User: The target is a DUF4262 domain-containing protein from Streptomyces.

Target sequence: MEPNPDASAPPTARLTEDEARTTFAAECGARVIGGIYHSAYWETDYRVVGIHYGPAALTALGWDAGWAITIQDHHGVRTKSDLWDSTEDNDTETAVPSAGAYHVAHGAFPLGHYSNLDAARTHITALLAHESREHRPGPVVWIADLFDDPDSPLEAHLLGCHDQPAPTGYVITPLLVADHYDPTADE

Starting minibinder: SKVTKEELEQLKKDFAEFAEENPDEDDMQLAELFARYVLKKYGIKPRESKMAKIVKEYFAAQQ

In silico complex, binder last:
Amino acid sequence: MEPNPDASAPPTARLTEDEARTTFAAECGARVIGGIYHSAYWETDYRVVGIHYGPAALTALGWDAGWAITIQDHHGVRTKSDLWDSTEDNDTETAVPSAGAYHVAHGAFPLGHYSNLDAARTHITALLAHESREHRPGPVVWIADLFDDPDSPLEAHLLGCHDQPAPTGYVITPLLVADHYDPTADE
Amino acid sequence: SKVTKEELEQLKKDFAEFAEENPDEDDMQLAELFARYVLKKYGIKPRESKMAKIVKEYFAAQQ
């Protein structure tokens, strides 16, 4: 018997984090957090707002799974279990985050500016981990104001078992950085 | 398919009742929820995509 590297997975999971990531990629394809995907089979668009492995998946779902994915669509925010697959391998990536800069704040208090979304999310994740007195926070999802805009403002939310995502007040606001003045922007 | 004809017919009956108990859920969400239901009820670990075929067949028959 081999322990799960995340140390909290029940025996029925048995996957290492690397095995869970590999299984997710094989069954669903690559996903970018903040990416927008179209399912031709379901004829709908959704945003990926979080991907959770091992103990984070258990916390996000409330039962034992190797991984979970949280999506946002016109119905709202929903977490799918490792029973989910990208039907027919047909989901296409229609958009990814592309802003030139990202402003991070907590309520009215500015916290920083970053050239990339990963850095902005890392800042917030580090603050959440500090607040929780743990080395990492619970499962975080990046809920967009507009699910179908890859450069929508985002708020970090924490997933708990069986509850709605809990807002944290940490917001990432994309800043569109133009390389020239566009006069139609003033219409 | 990996299910018997009798198991498939039971799953179709189960889904008809499940859909009536969840009238506000869209078909994509019903497929996920039904896959979880099947796992809990029968101990079988189904893929959502396989449950989706039952879901789509049900709603096609409603039209």

All structures and binding outcomes here are computed predictions, not measurements.

Tell me if the binder edits R47N/K56W compromise binding.

Expert: Yes, they are predicted to, so the starting design remains the incumbent. Binder R47, in a loop, forms a salt bridge with target E27, while K56, on helix 3, lies against target Y41 and W42 and hydrogen-bonds to the Y41 backbone. The variant cannot be placed reliably, and either edit could be responsible.

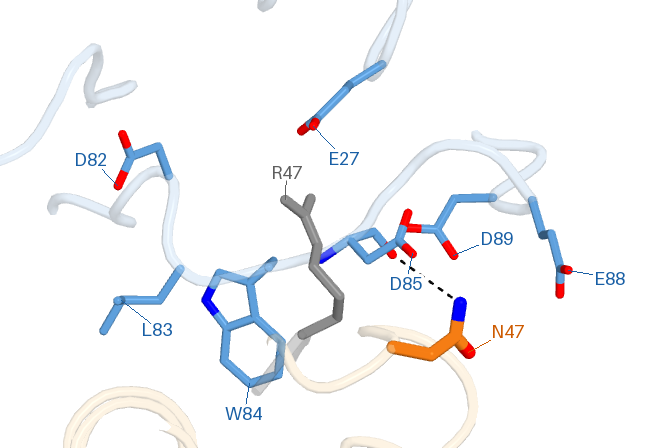
R47N near target E27, D85 and E88, with the old side chain gray, the new one orange and target residues blue. The close-ups each come from a single predicted structure, whose polar contacts are dashed; the text follows the consensus of the predictions, so the two can differ.

User: After K45L/A52T, how well does this binder bind?

Expert: Less well, by prediction, so the incumbent stays. Binder loop residue K45 rests on target L83, and A52, on helix 3, sits against target Y41 and W42. Branched threonine might crowd those rings, but there is no dependable pose to confirm it.

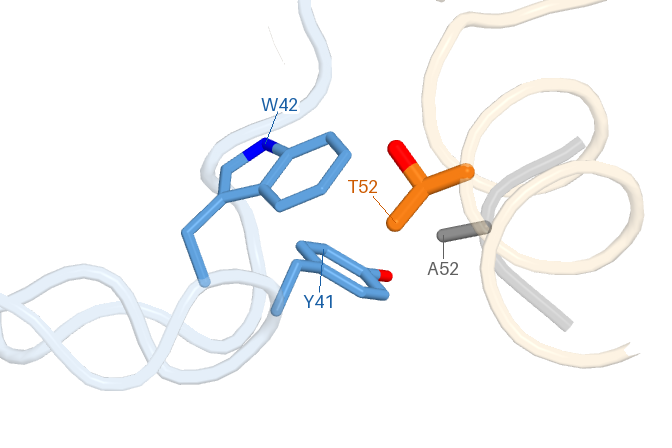
A52T beside target Y41 and W42.

User: What does E32M/R47V do to affinity?

Expert: Nothing meaningful; predicted affinity holds steady, and the incumbent stays. On binder helix 2, E32 hydrogen-bonds to target S81. In a shifted pose, methionine gives that up, stays against target K80 and reaches W63 and W84. Valine loses the salt bridge to target E27. Nonpolar packing may offset the lost polar contacts.

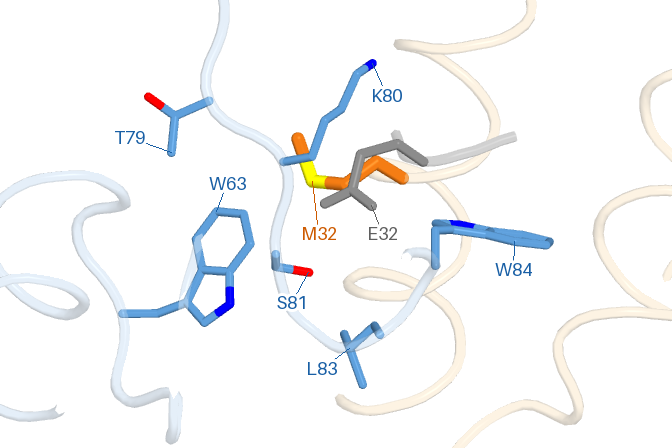
E32M among target W63, K80, S81 and W84.

User: Could you say whether the binder attaches better after D26H/R36K?

Expert: No, it is predicted to attach less well, and both edits are dropped. Binder loop residue D26 touches target H75 and pairs with R78, while R36, on helix 2, leans on target W63. Losing the negative charge is a plausible cause, though the variant has no trustworthy pose.

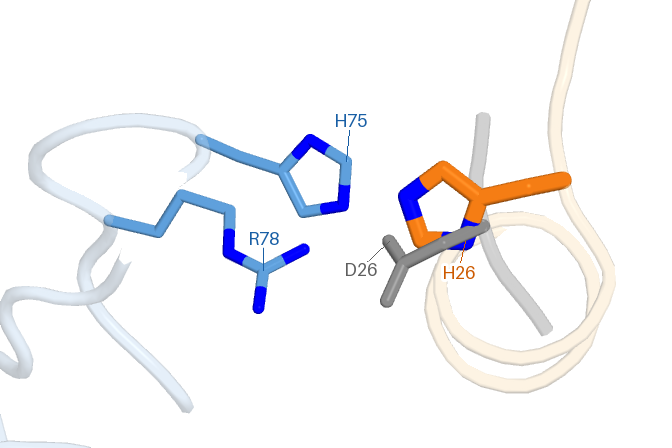
D26H beside target H75 and R78.

User: Tell me if Q29W/A52P compromises binding.

Expert: Yes, predicted binding weakens, so the incumbent stands. Binder Q29, on helix 2, only grazes target R78 and K80. Proline could distort helix 3 where it meets target Y41 and W42, but the variant's placement is too uncertain to tell.

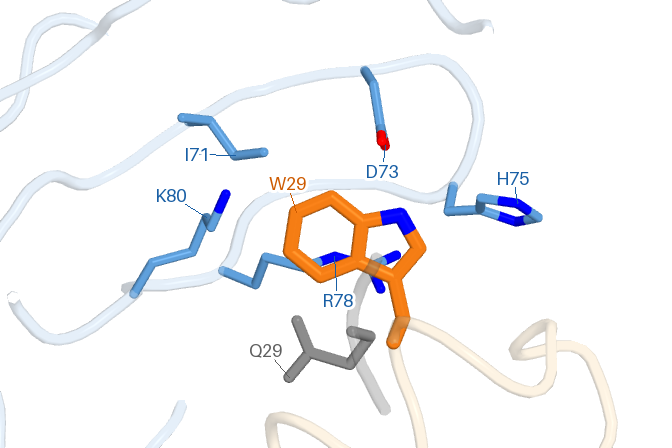
Q29W near target I71, R78 and K80.

User: After R36W/S49H, how well does it bind?

Expert: Less well than before, as modelled, and neither edit is kept. The binder loses the arginine lying against target W63, and S49, on helix 3 at the edge of target D85, becomes bulkier. The new rings may fit poorly, but no reliable pose emerges.

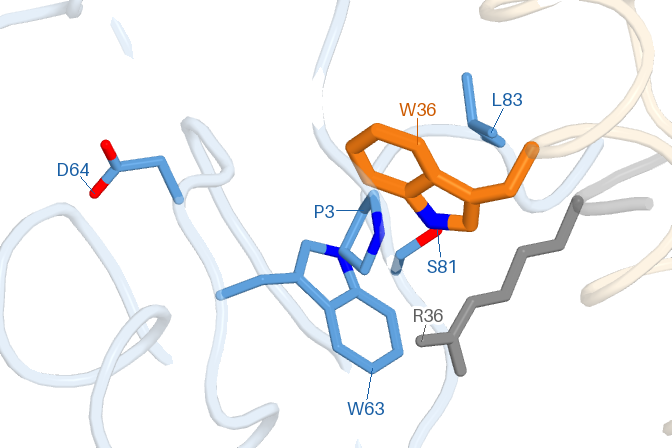
R36W near target W63, D64 and L83.

User: What does L39Y/K50V do to affinity?

Expert: It raises predicted affinity, and this variant becomes the incumbent. Binder L39, on helix 2, only brushes target L83, whereas the larger tyrosine settles against target P10, P11 and L83. Position 50, on helix 3, has no lasting contact either way. Binder E48 gains contact with target Y41 and a hydrogen bond to W42, and binder R47 moves from target E27 to E88, while binder K56 leaves target Y41. The tyrosine's reach may explain the gain, though it is not isolated.

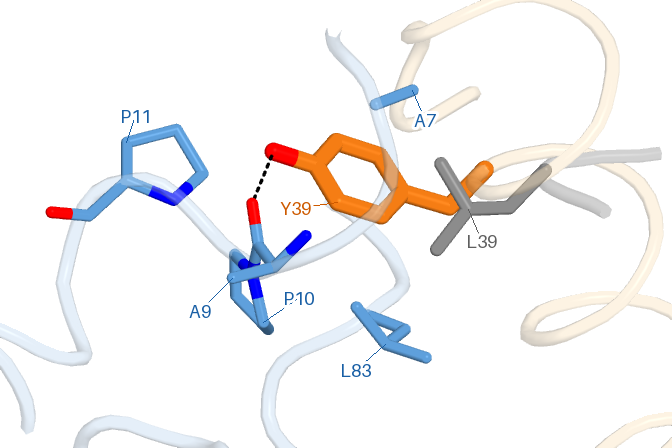
L39Y beside target P10, P11 and L83.

User: Does the new incumbent attach better after A35G/R47K?

Expert: Yes, it is predicted to, and both edits carry forward. Binder R47 lies against target D85 and pairs with E88; lysine pairs with D85, hydrogen-bonds to T87 and touches E88. On helix 2, glycine gives up alanine's contact with target W84 and scarcely reaches L83. Binder Q29 now meets target R78, and binder R36 bonds to the target T79 backbone. Removing the methyl may let the helix settle differently, or lysine may better suit this acidic patch.

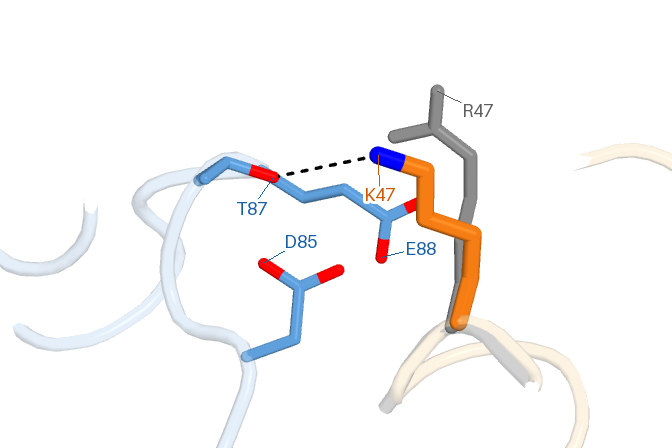
R47K beside target D85, T87 and E88.

User: Tell me if E7S/E32Q compromises binding.

Expert: Yes, severely in the prediction, so the incumbent stays. On binder helix 1, serine loses E7's contact with target M1. Glutamine bonds to the backbone of target T79 and S81 but lacks glutamate's bond to the S81 side chain. The pose shifts, separating binder L11, M28 and Q29 from target M1, I71 and R78, respectively. Either edit could drive this.

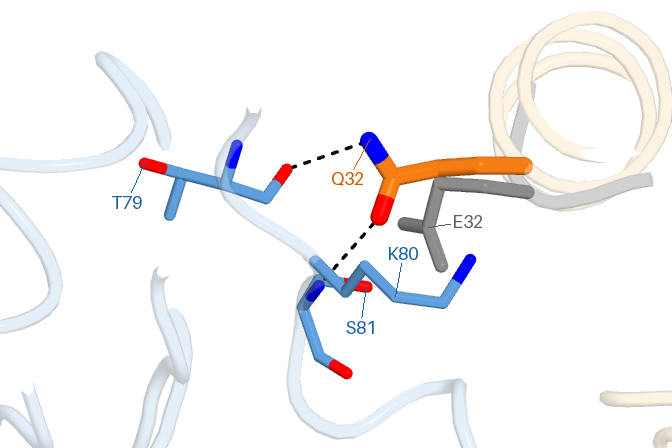
E32Q beside target T79, K80 and S81.

User: After E32T/Y39V, how well does it bind?

Expert: Far less well, by prediction, and both edits are dropped. Threonine touches target W63 and hydrogen-bonds to K80 but abandons S81. Valine keeps target L83 but loses P10. Binder M28, Q29 and R36 also lose contacts, suggesting that the shorter side chains seat helix 2 poorly.

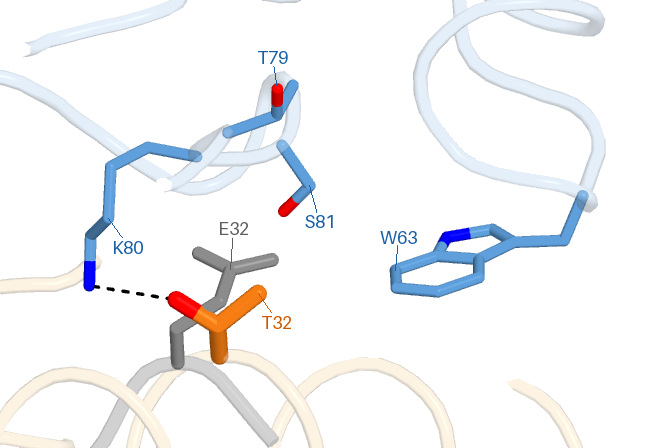
E32T among target W63, K80 and S81.

User: What does M28E do to affinity?

Expert: Predicted affinity holds steady, so the incumbent keeps methionine. Binder M28, on helix 2, nestles against target W42, I71 and K80. Glutamate loses I71 and forms salt bridges with target R78 and K80, but approaches the negative D73. Binder K45 and K47 gain salt bridges, while binder Y39 leaves target P10 and L83. The gains and losses appear to cancel.

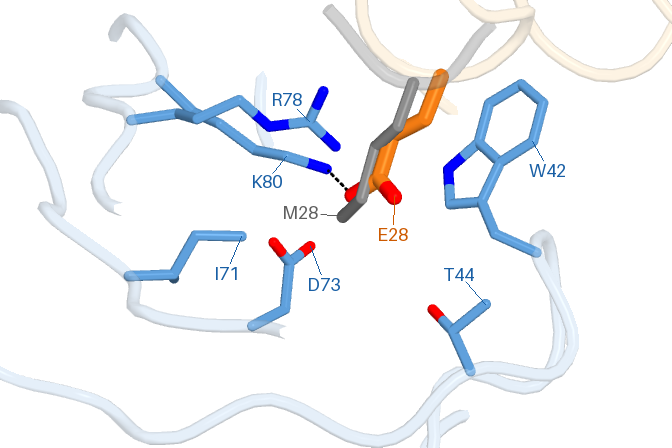
M28E among target W42, I71, D73, R78 and K80.

User: Could you say whether it attaches better after L11H/K47M?

Expert: No, it is expected to attach less well, and the incumbent stands. On binder helix 1, histidine loses leucine's contact with target M1, and binder E7 and Q10 let go too. Uncharged methionine keeps none of lysine's contacts with target D85, T87 and E88. Either loss could matter.

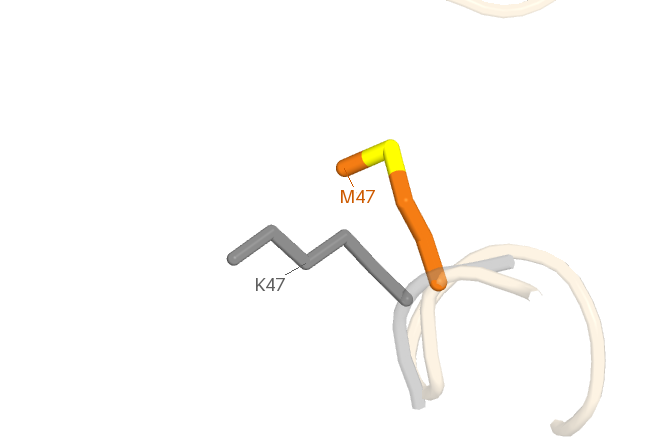
K47M, with the old binder laid onto the new pose.

User: Tell me if K40E compromises binding.

Expert: It doesn't; it strengthens predicted binding, and this variant becomes the incumbent. Neither side chain at this helix 2 position steadily touches the target, so direct contacts do not explain the gain. Neighbouring Y39 leaves target P10 to touch and hydrogen-bond to D64, and binder K45 bonds to that residue's backbone, while binder M28 and R36 lose contacts with target I71 and T79. The charge reversal probably acts indirectly.

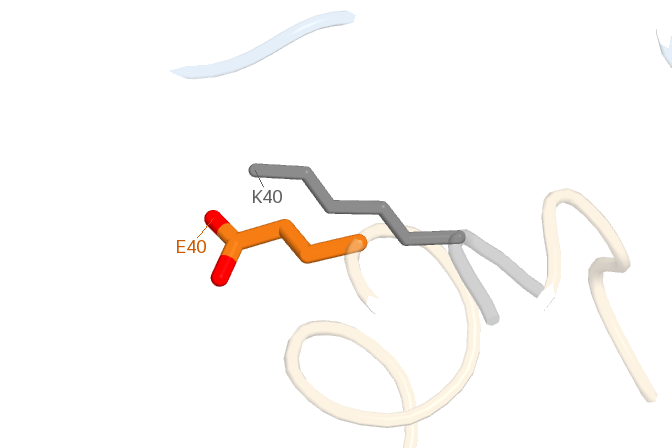
K40E on the binder.

User: After Y39K/K47R, how well does it bind?

Expert: Far less well, as modelled, so neither edit is kept. Binder Y39 lies against target W63 and bonds to D64; lysine touches only L83. Binder K47 now pairs with target E27 and bonds to the D82 backbone, whereas arginine merely skims D85. Binder E48 also loses its backbone bond to target L83. The damage may come from both sites.

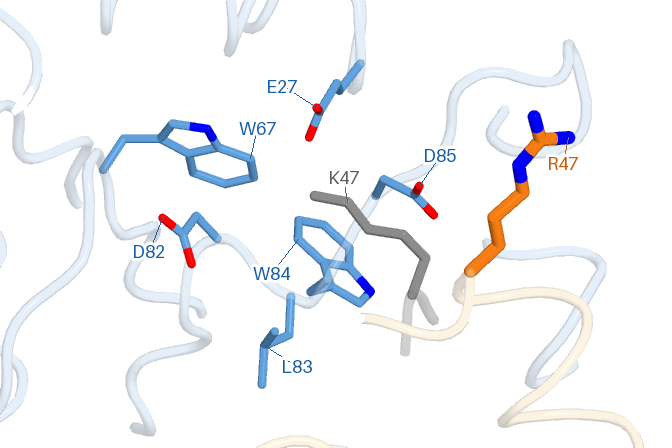
K47R near target E27, D82, L83 and D85.

User: What does E7Q/Y39L do to affinity?

Expert: It sharply lowers predicted affinity, and the incumbent stays. Glutamine loses contact with target M1. Leucine, lacking tyrosine's ring and hydroxyl, gives up target W63 and D64 and hardly reaches L83. Binder K45 also loses its bonds to target D64 and D82. This fits an important role for the tyrosine, though E7Q may contribute.

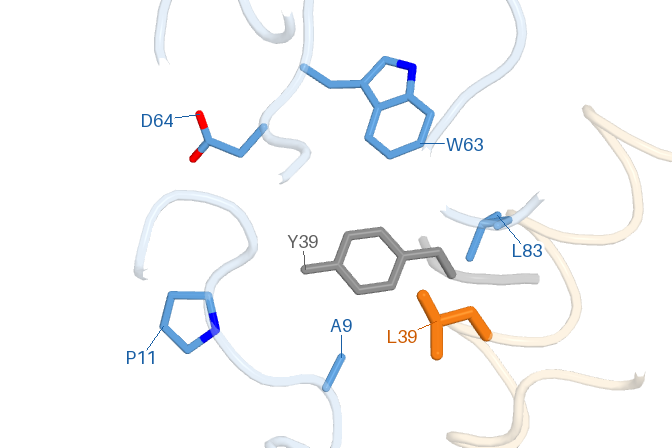
Y39L near target W63, D64 and L83.

User: Which design is best overall, and what does this target want?

Expert: The best carries A35G/L39Y/K40E/R47K/K50V and is predicted to bind far better than the start, with a confidently modelled interface.

Final sequence: SKVTKEELEQLKKDFAEFAEENPDEDDMQLAELFGRYVYEKYGIKPKESVMAKIVKEYFAAQQ

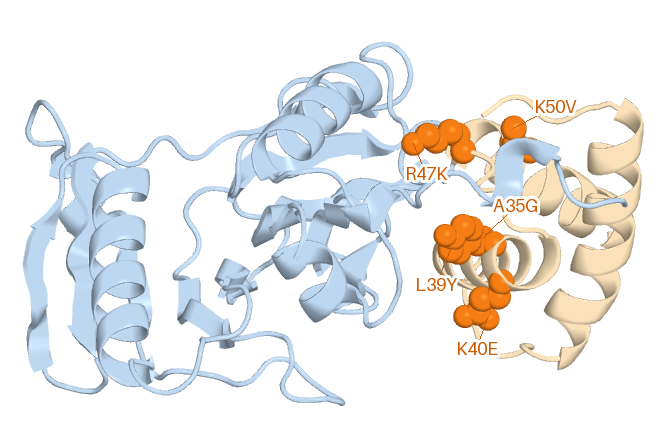
The final complex, with the target pale blue, the binder pale orange and side chains that differ from the start as orange spheres.

The predictions favor covering target W42 with binder D27, M28, A31, A52 and V55. Alanine looks safest at 52, while 28 accepts methionine or glutamate. They also favor an acidic binder D26 facing target R78, and binder R36 and Y39 against target W63, with the tyrosine bonding to D64.

Along the target loop from S81 to D85, the favored design offers hydrogen bonds from E32 and S49, backbone pairing from E48, and lysines at 45 and 47 for target D82 and E27. Binder E7, Q10 and Y42 cradle target M1, and glutamate is favored over lysine at binder position 40 despite making no steady contact.

The predictions argue against replacing binder Y39 or E7, putting glutamine or threonine at 32, or putting threonine or proline at 52. Each of those edits comes paired with another, so its individual cost remains an inference.